# Editing a Minibinder Against a Bacterial Glycosyltransferase

The target is a bacterial glycosyltransferase.

Target sequence: VDHPWLANPQGNVLVAAGRLAPWKGFADLIRAVRLLVDGGRDVRLLILGDGPLRAELEAQISVLDLGGNVQLVGYVANPLKYFSRAKVFVLSSFVEGLPNVLVEAMMCGCTPVSTNCPTGPVEVLEGGRFGYLVPVQDSGAMADAIGKALDSPTPKAMLDLAVQPFEETTVINRHFEVLGITGEGGA

Starting binder sequence: ITREELLALFDRYRERIRRAFGGDEEVARIRFRVRISRALSSPKGAKDPDAYLEALVDFLESPNLYR

Backbone model:
């Protein structure tokens, strides 16, 4: 992907993805970026997706004077191209199941920052072992966690460990176990 | 269904994902892993293996690769 903010691999680029809906918490994330900029950090946030809150979020970006720091990119068929060039993935949701996009971002090398919303993120990050967890709707804590993630990225080896439950053979074997199809683990 | 037949369904699903994302091997690997993991996460308790298989085959053969 050829986005100007991703041209510098040393850039402090944050990425988030999802429908622009209230429960995704993007308004809280945009406020966190304001706090990071106030604290002297040169960060850039790319939000991948579209949805009913687009106009409201654009207005928030303008009111907070964040046009140089936050972009609503719109729908992207392949968000992994963005994740592979960003430093931090942020999940700001109030609620999730298995948050596919969080796992995908970690597989692409992003340091994860997530709310501790029910359910999934706490389990995926093993309570903060593999990244940073913050309370839902707490822009201050989120800004602090993003700052820590930029200063102390999750090492590649730890990201590899975090995504191990999602390894292909592991997952296929779980399906076989549920189905009662045996015999492949013992060879 | 045999183990070999089910593996073939997984292989076809992987290739469909690869094609949907421009043939990028790394993207296909990541998407495939996450998608088949999601198929595990809809349990209503331990159910009949035949019902589970039917749902899994329906998922793997679904035309929807983006949701």
């Amino acid at each position: 992907v050829d986005h100007p903010w991703l041209a510098n691999p040393q850039g402090n680029v944050l990425v988030a993805a999802g429908r622009l809906a209230p429960w995704k918490g993007f308004a809280d994330l945009i406020r966190a970026v304001r706090l990071l900029v106030d604290g002297g950090r040169d960060v850039r946030l790319l939000i991948l997706g579209d949805g009913p809150l687009r106009a409201e979020l654009e207005a928030q970006i303008s009111v907070l004077d964040l046009g140089g720091n936050v972009q609503l990119v719109g729908y992207v068929a392949n968000p992994l191209k963005y994740f592979s060039r960003a430093k931090v993935f942020v999940l700001s949701s109030f609620v999730e199941g298995l948050p596919n996009v969080l796992v995908e971002a970690m597989m692409c090398g992003c340091t994860p920052v997530s709310t501790n919303c029910p359910t999934g993120p706490v389990e995926v990050l093993e309570g903060g072992r593999f990244g940073y967890l913050v309370p839902v709707q707490d822009s201050g804590a989120m800004a602090d966690a993003i700052g820590k993630a930029l200063d102390s990225p999750t090492p590649k080896a730890m990201l590899d460990l975090a995504v191990q439950p999602f390894e292909e053979t592991t997952v296929i074997n779980r399906h076989f176990e549920v189905l009662g199809i045996t015999g492949e683990g013992g060879a | 269904i045999t183990r070999e037949e089910l593996l073939a369904l997984f292989d076809r699903y992987r290739e469909r994902i690869r094609r949907a994302f421009g043939g990028d091997e790394e993207v296909a690997r990541i998407r495939f892993r996450v998608r088949i993991s999601r198929a595990l996460s809809s349990p209503k308790g331990a159910k009949d293996p035949d019902a589970y298989l039917e749902a899994l085959v329906d998922f793997l053969e679904s035309p929807n690769l983006y949701r």

Every structure and binding outcome here is a computed prediction, and nothing was measured.

## Helix 2 against the target's helices

Q: Does the binder edit V34H leave predicted binding better or worse than in the incumbent, the best design so far?

A: Far worse. V34 packs against target N100, V103, E104 and M107, while the variant has no reliable pose. A polar ring probably suits this partly greasy site poorly.

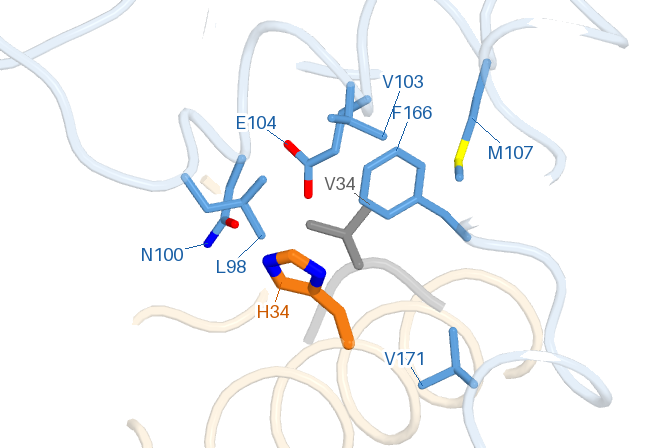
V34H overlaid on the earlier pose near target V103, E104 and M107, with the old side chain gray, the new one orange and target residues blue. Each close-up shows one of several predicted models, with close polar atoms joined by dashes; some don't hold up in repeat predictions, and the text doesn't count them.

Q: Is I36Q likely to make the binder stickier?

A: No, likely much less sticky. I36 rests on target V171 and I172, and its backbone hydrogen-bonds to H175. The variant cannot be placed confidently, perhaps because glutamine brings a polar amide to a hydrophobic surface.

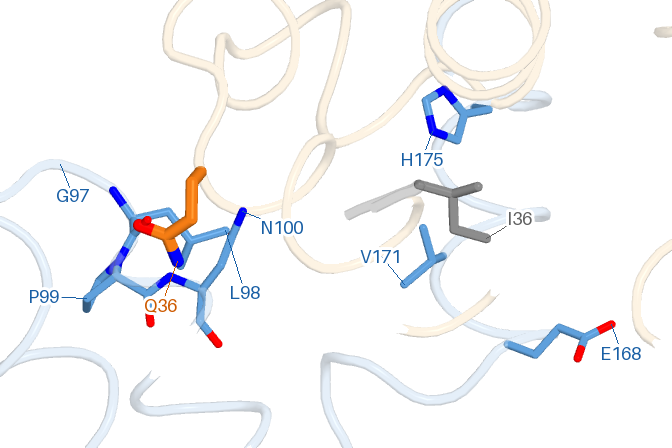
I36Q overlaid on the earlier pose near target E168, V171 and H175.

Q: Suppose we swap in F32W. Is that an upgrade for binding?

A: No, a predicted downgrade. Tryptophan keeps phenylalanine's packing on target E168 and adds a hydrogen bond to it. Elsewhere, binder I36 trades target I172 for H175, and binder L6 replaces L53 against target L179. The larger ring may shift the fit at a cost the new bond cannot repay.

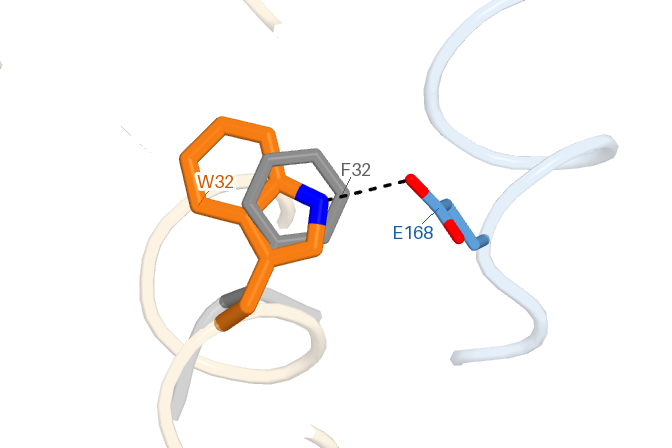
F32W beside target E168.

## Contacts from helices 1 and 2

Q: How does L6W change predicted affinity?

A: It probably lowers it sharply. L6, in helix 1, leans on target F176, and no dependable pose emerges with tryptophan. Both side chains are hydrophobic, so excess bulk is the likelier problem.

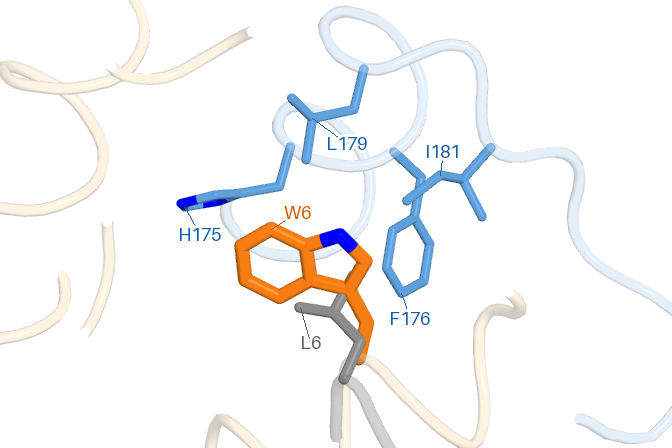
L6W near target H175, F176, L179 and I181.

Q: Where does the variant with R31Y, R33K and L40W land relative to the incumbent?

A: Below it in predicted binding. In the incumbent, R31 forms a salt bridge with target E104, R33 hydrogen-bonds to the backbone of target F166, and L40 sits against target V171, R174 and H175. The variant's pose is uncertain. Lost charge, shorter reach or added bulk could each be responsible.

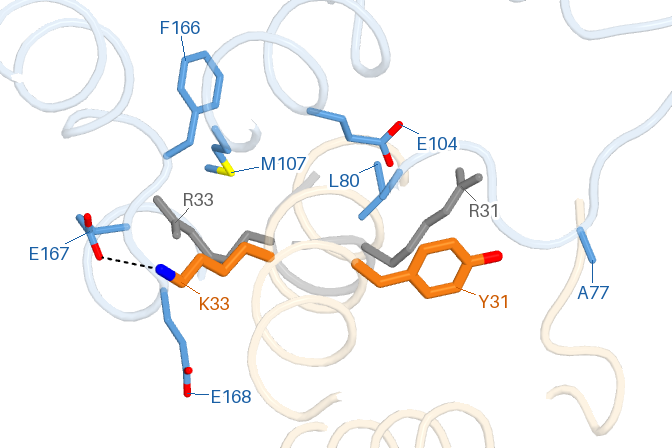
R31Y and R33K near target E104, M107, F166 and E168.

Q: With R3L, F21E and R33K together, would you expect a stronger or weaker binder?

A: Much weaker, by prediction. R3 lies along target F176 and I181 and pairs with E184, while F21 touches target N78. The variant removes a positive charge, adds a negative one and shortens residue 33, and it yields no trustworthy pose. No single edit can be blamed from this result.

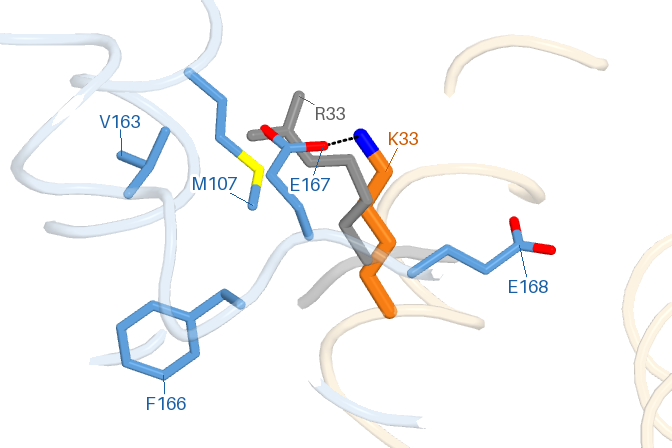
R33K near target M107, F166, E167 and E168.

## Along helix 2

Q: Does R38G leave predicted binding better or worse than in the incumbent?

A: Better. Arginine only grazes target L98 and N100, and glycine does the same, so the contacts do not explain the gain. Shedding a long charged side chain may ease the fit, although glycine usually destabilizes helices. R38G is carried forward.

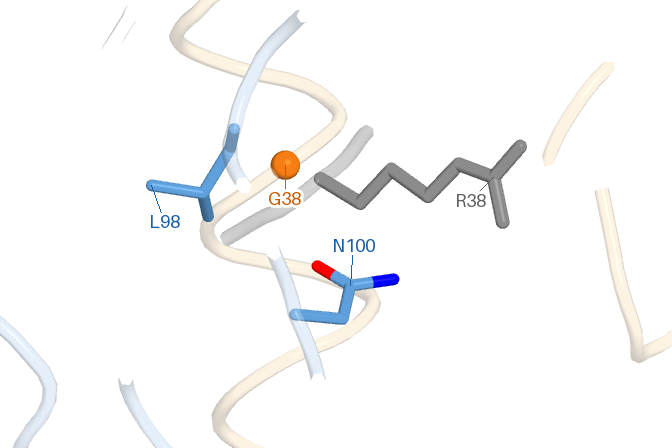
R38G beside target L98 and N100.

Q: Is F32D likely to make the binder stickier?

A: No, likely far less sticky. Phenylalanine packs against target E168, and with aspartate there is no convincing pose. Losing the ring and placing an acid near a glutamate could both hurt. Taken with F32W, this suggests the site suits a moderately sized nonpolar ring.

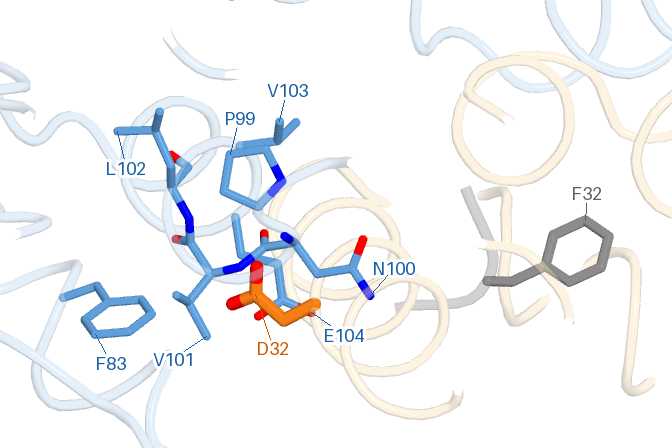
F32D overlaid on the earlier pose, with target P99, N100, V103 and E104 drawn.

Q: Suppose we swap in V27D. Is that an upgrade for binding?

A: Yes, a predicted upgrade. In the incumbent, V27 packs only on target L80. Aspartate keeps that contact, packs against and hydrogen-bonds to target N78, and forms a salt bridge with K81. These polar partners seem to outweigh the packing that binder I36 and L40 lose on target I172 and V171, respectively. V27D joins the incumbent.

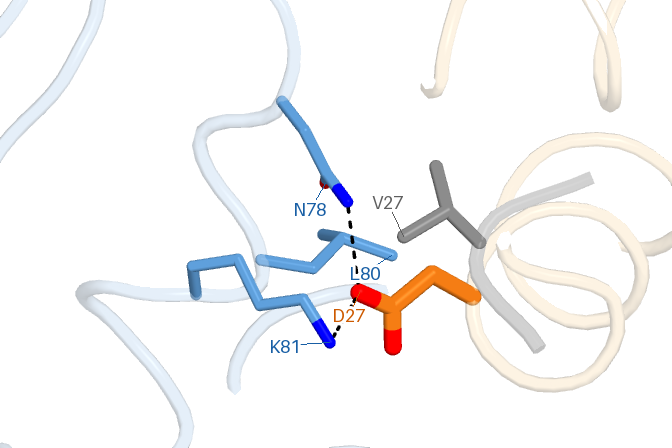
V27D beside target N78, L80 and K81.

## Helices 1 and 3 and the chain ends

Q: How do I1V, F21L and P49R together change predicted affinity?

A: They probably raise it. Residue 1 merely brushes target I181 before and after. L21 gives up phenylalanine's contact with target A77 but stays on N78 and gains a backbone hydrogen bond to it. In helix 3, P49 hardly reaches target V178 and L179, whereas R49 hydrogen-bonds to the V178 backbone and packs on L179. Binder R31 also picks up target P79. The new bonds may help, but no edit is tested alone. All three are kept.

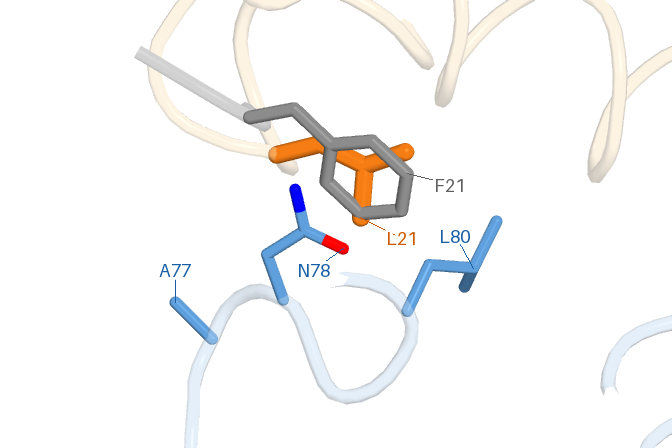
F21L beside target A77, N78 and L80.

Q: Where does the variant with V1A, Y52F and R67Q land relative to the incumbent?

A: Far below it in predicted binding. The binder's two ends lose their faint contacts with target I181 and N100. F52 still packs on target V178 and L179 and now on H175, but lacks the hydroxyl that hydrogen-bonds Y52 to H175. Binder R33 and R49 also lose their bonds to the target's backbone. The missing hydroxyl is a plausible cause, though it is not isolated.

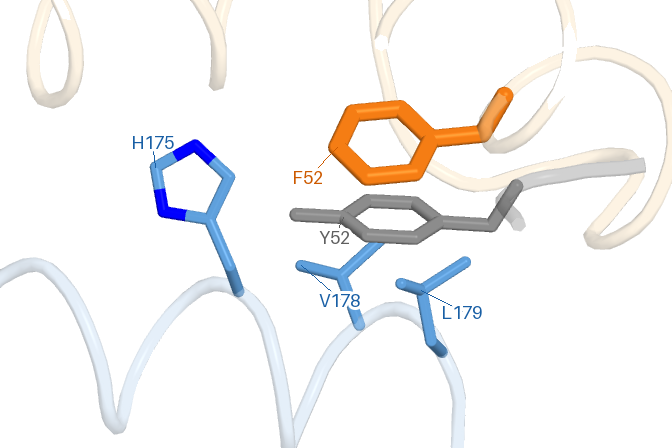
Y52F beside target H175, V178 and L179.

Q: With R3L alone, would you expect a stronger or weaker binder?

A: Much weaker, by prediction, and without a credible pose. In this incumbent R3 packs on target F176 and I181 with no salt bridge to E184, so arginine's reach may matter as well as its charge. This edit could also account for the drop in the earlier variant containing it.

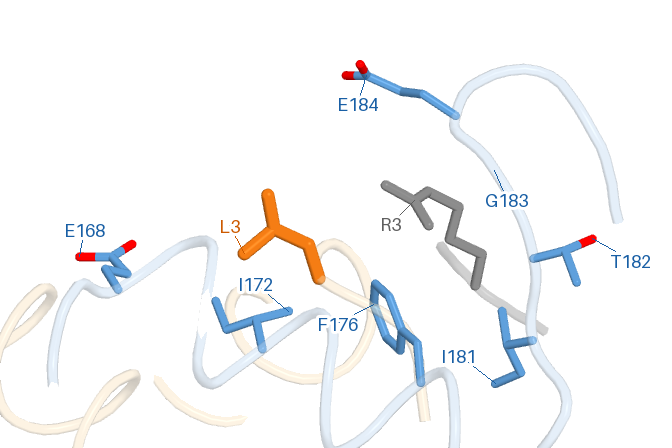
R3L overlaid on the earlier pose near target F176, I181 and E184.

## The edges and center of helix 2

Q: Does E26R leave predicted binding better or worse than in the incumbent?

A: Neither, it looks about equal. Glutamate has no lasting target contact, and arginine just skims target S84, M107 and C108, while binder P43 gains packing on target V178. Position 26 seems too peripheral for this charge reversal to matter. The incumbent stays.

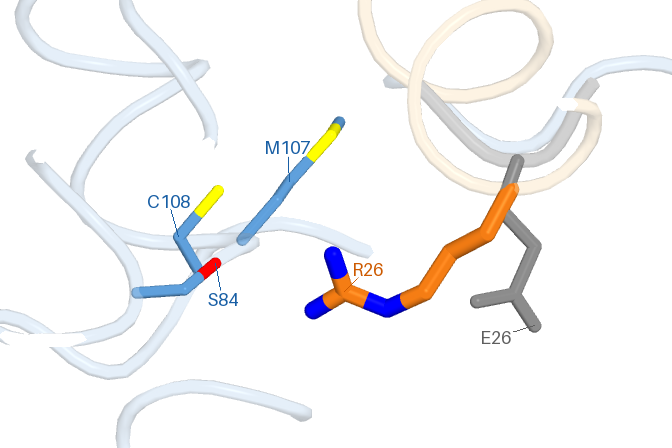
E26R near target S84, M107 and C108.

Q: Is V34M likely to make the binder stickier?

A: No, likely unchanged. Methionine keeps target N100, V103 and E104, lets go of M107 and reaches L98 and F166. Binder R3 gains target G183, but R31 loses target P79 and R33 loses its bond to the F166 backbone. The site appears to accept a flexible hydrophobic chain more readily than histidine's polar ring. V34 stays.

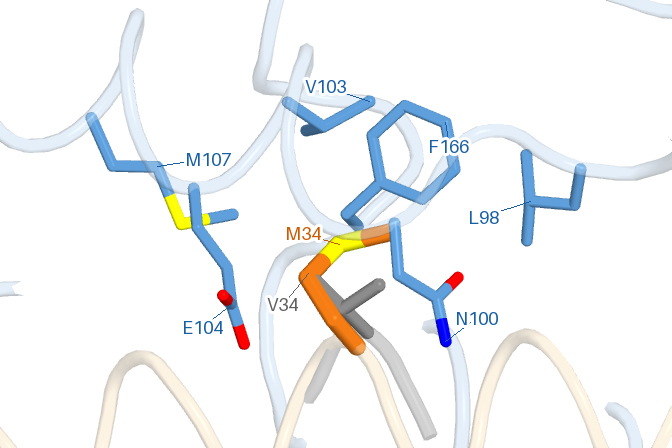
V34M among target L98, N100, V103, E104, M107 and F166.

Q: Suppose we swap in A39Q. Is that an upgrade for binding?

A: No, predicted to be more of a wash. Either side chain only just reaches target H175. Binder P43 and Y52 gain packing on target V178 and H175, respectively, while R33 loses its bond to the F166 backbone. These shifts may cancel, and the edit is not kept.

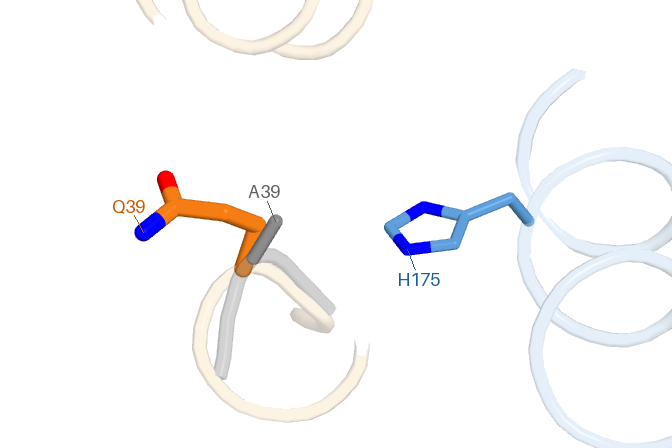
A39Q beside target H175.

## The interface as a whole

The best design carries I1V, F21L, V27D, R38G and P49R. It has a confidently modelled interface and is predicted to bind far better than the start.

Final binder sequence: VTREELLALFDRYRERIRRALGGDEEDARIRFRVRISGALSSPKGAKDRDAYLEALVDFLESPNLYR

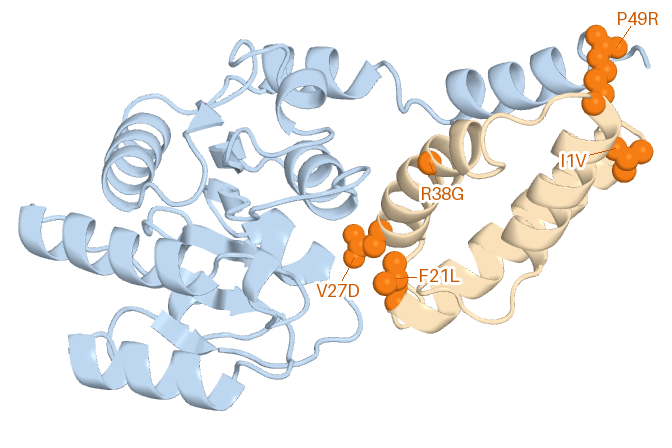
The final complex, with the target pale blue, the binder pale orange and side chains that differ from the start as orange spheres.

The predictions favor a snug nonpolar center: valine or methionine at binder position 34 by target V103, isoleucine at 36 on target V171, phenylalanine at 32 by target E168 and I172, and leucine at 6 on target F176.

Around that center, they favor aspartate at binder position 27 facing target N78 and K81, arginine at 3 along target F176 and I181, and glycine over arginine at 38. Binder L21, R31, R33, L40, R49 and Y52 also support the modelled interface, but are tested only in groups. The edits tried at binder positions 26 and 39 make little difference.

They disfavor the polar replacements tried at binder positions 32, 34 and 36, tryptophan at 6 or 32, and leucine at 3. An added hydrogen bond looks useful when the side chain also suits the size and chemistry of its site.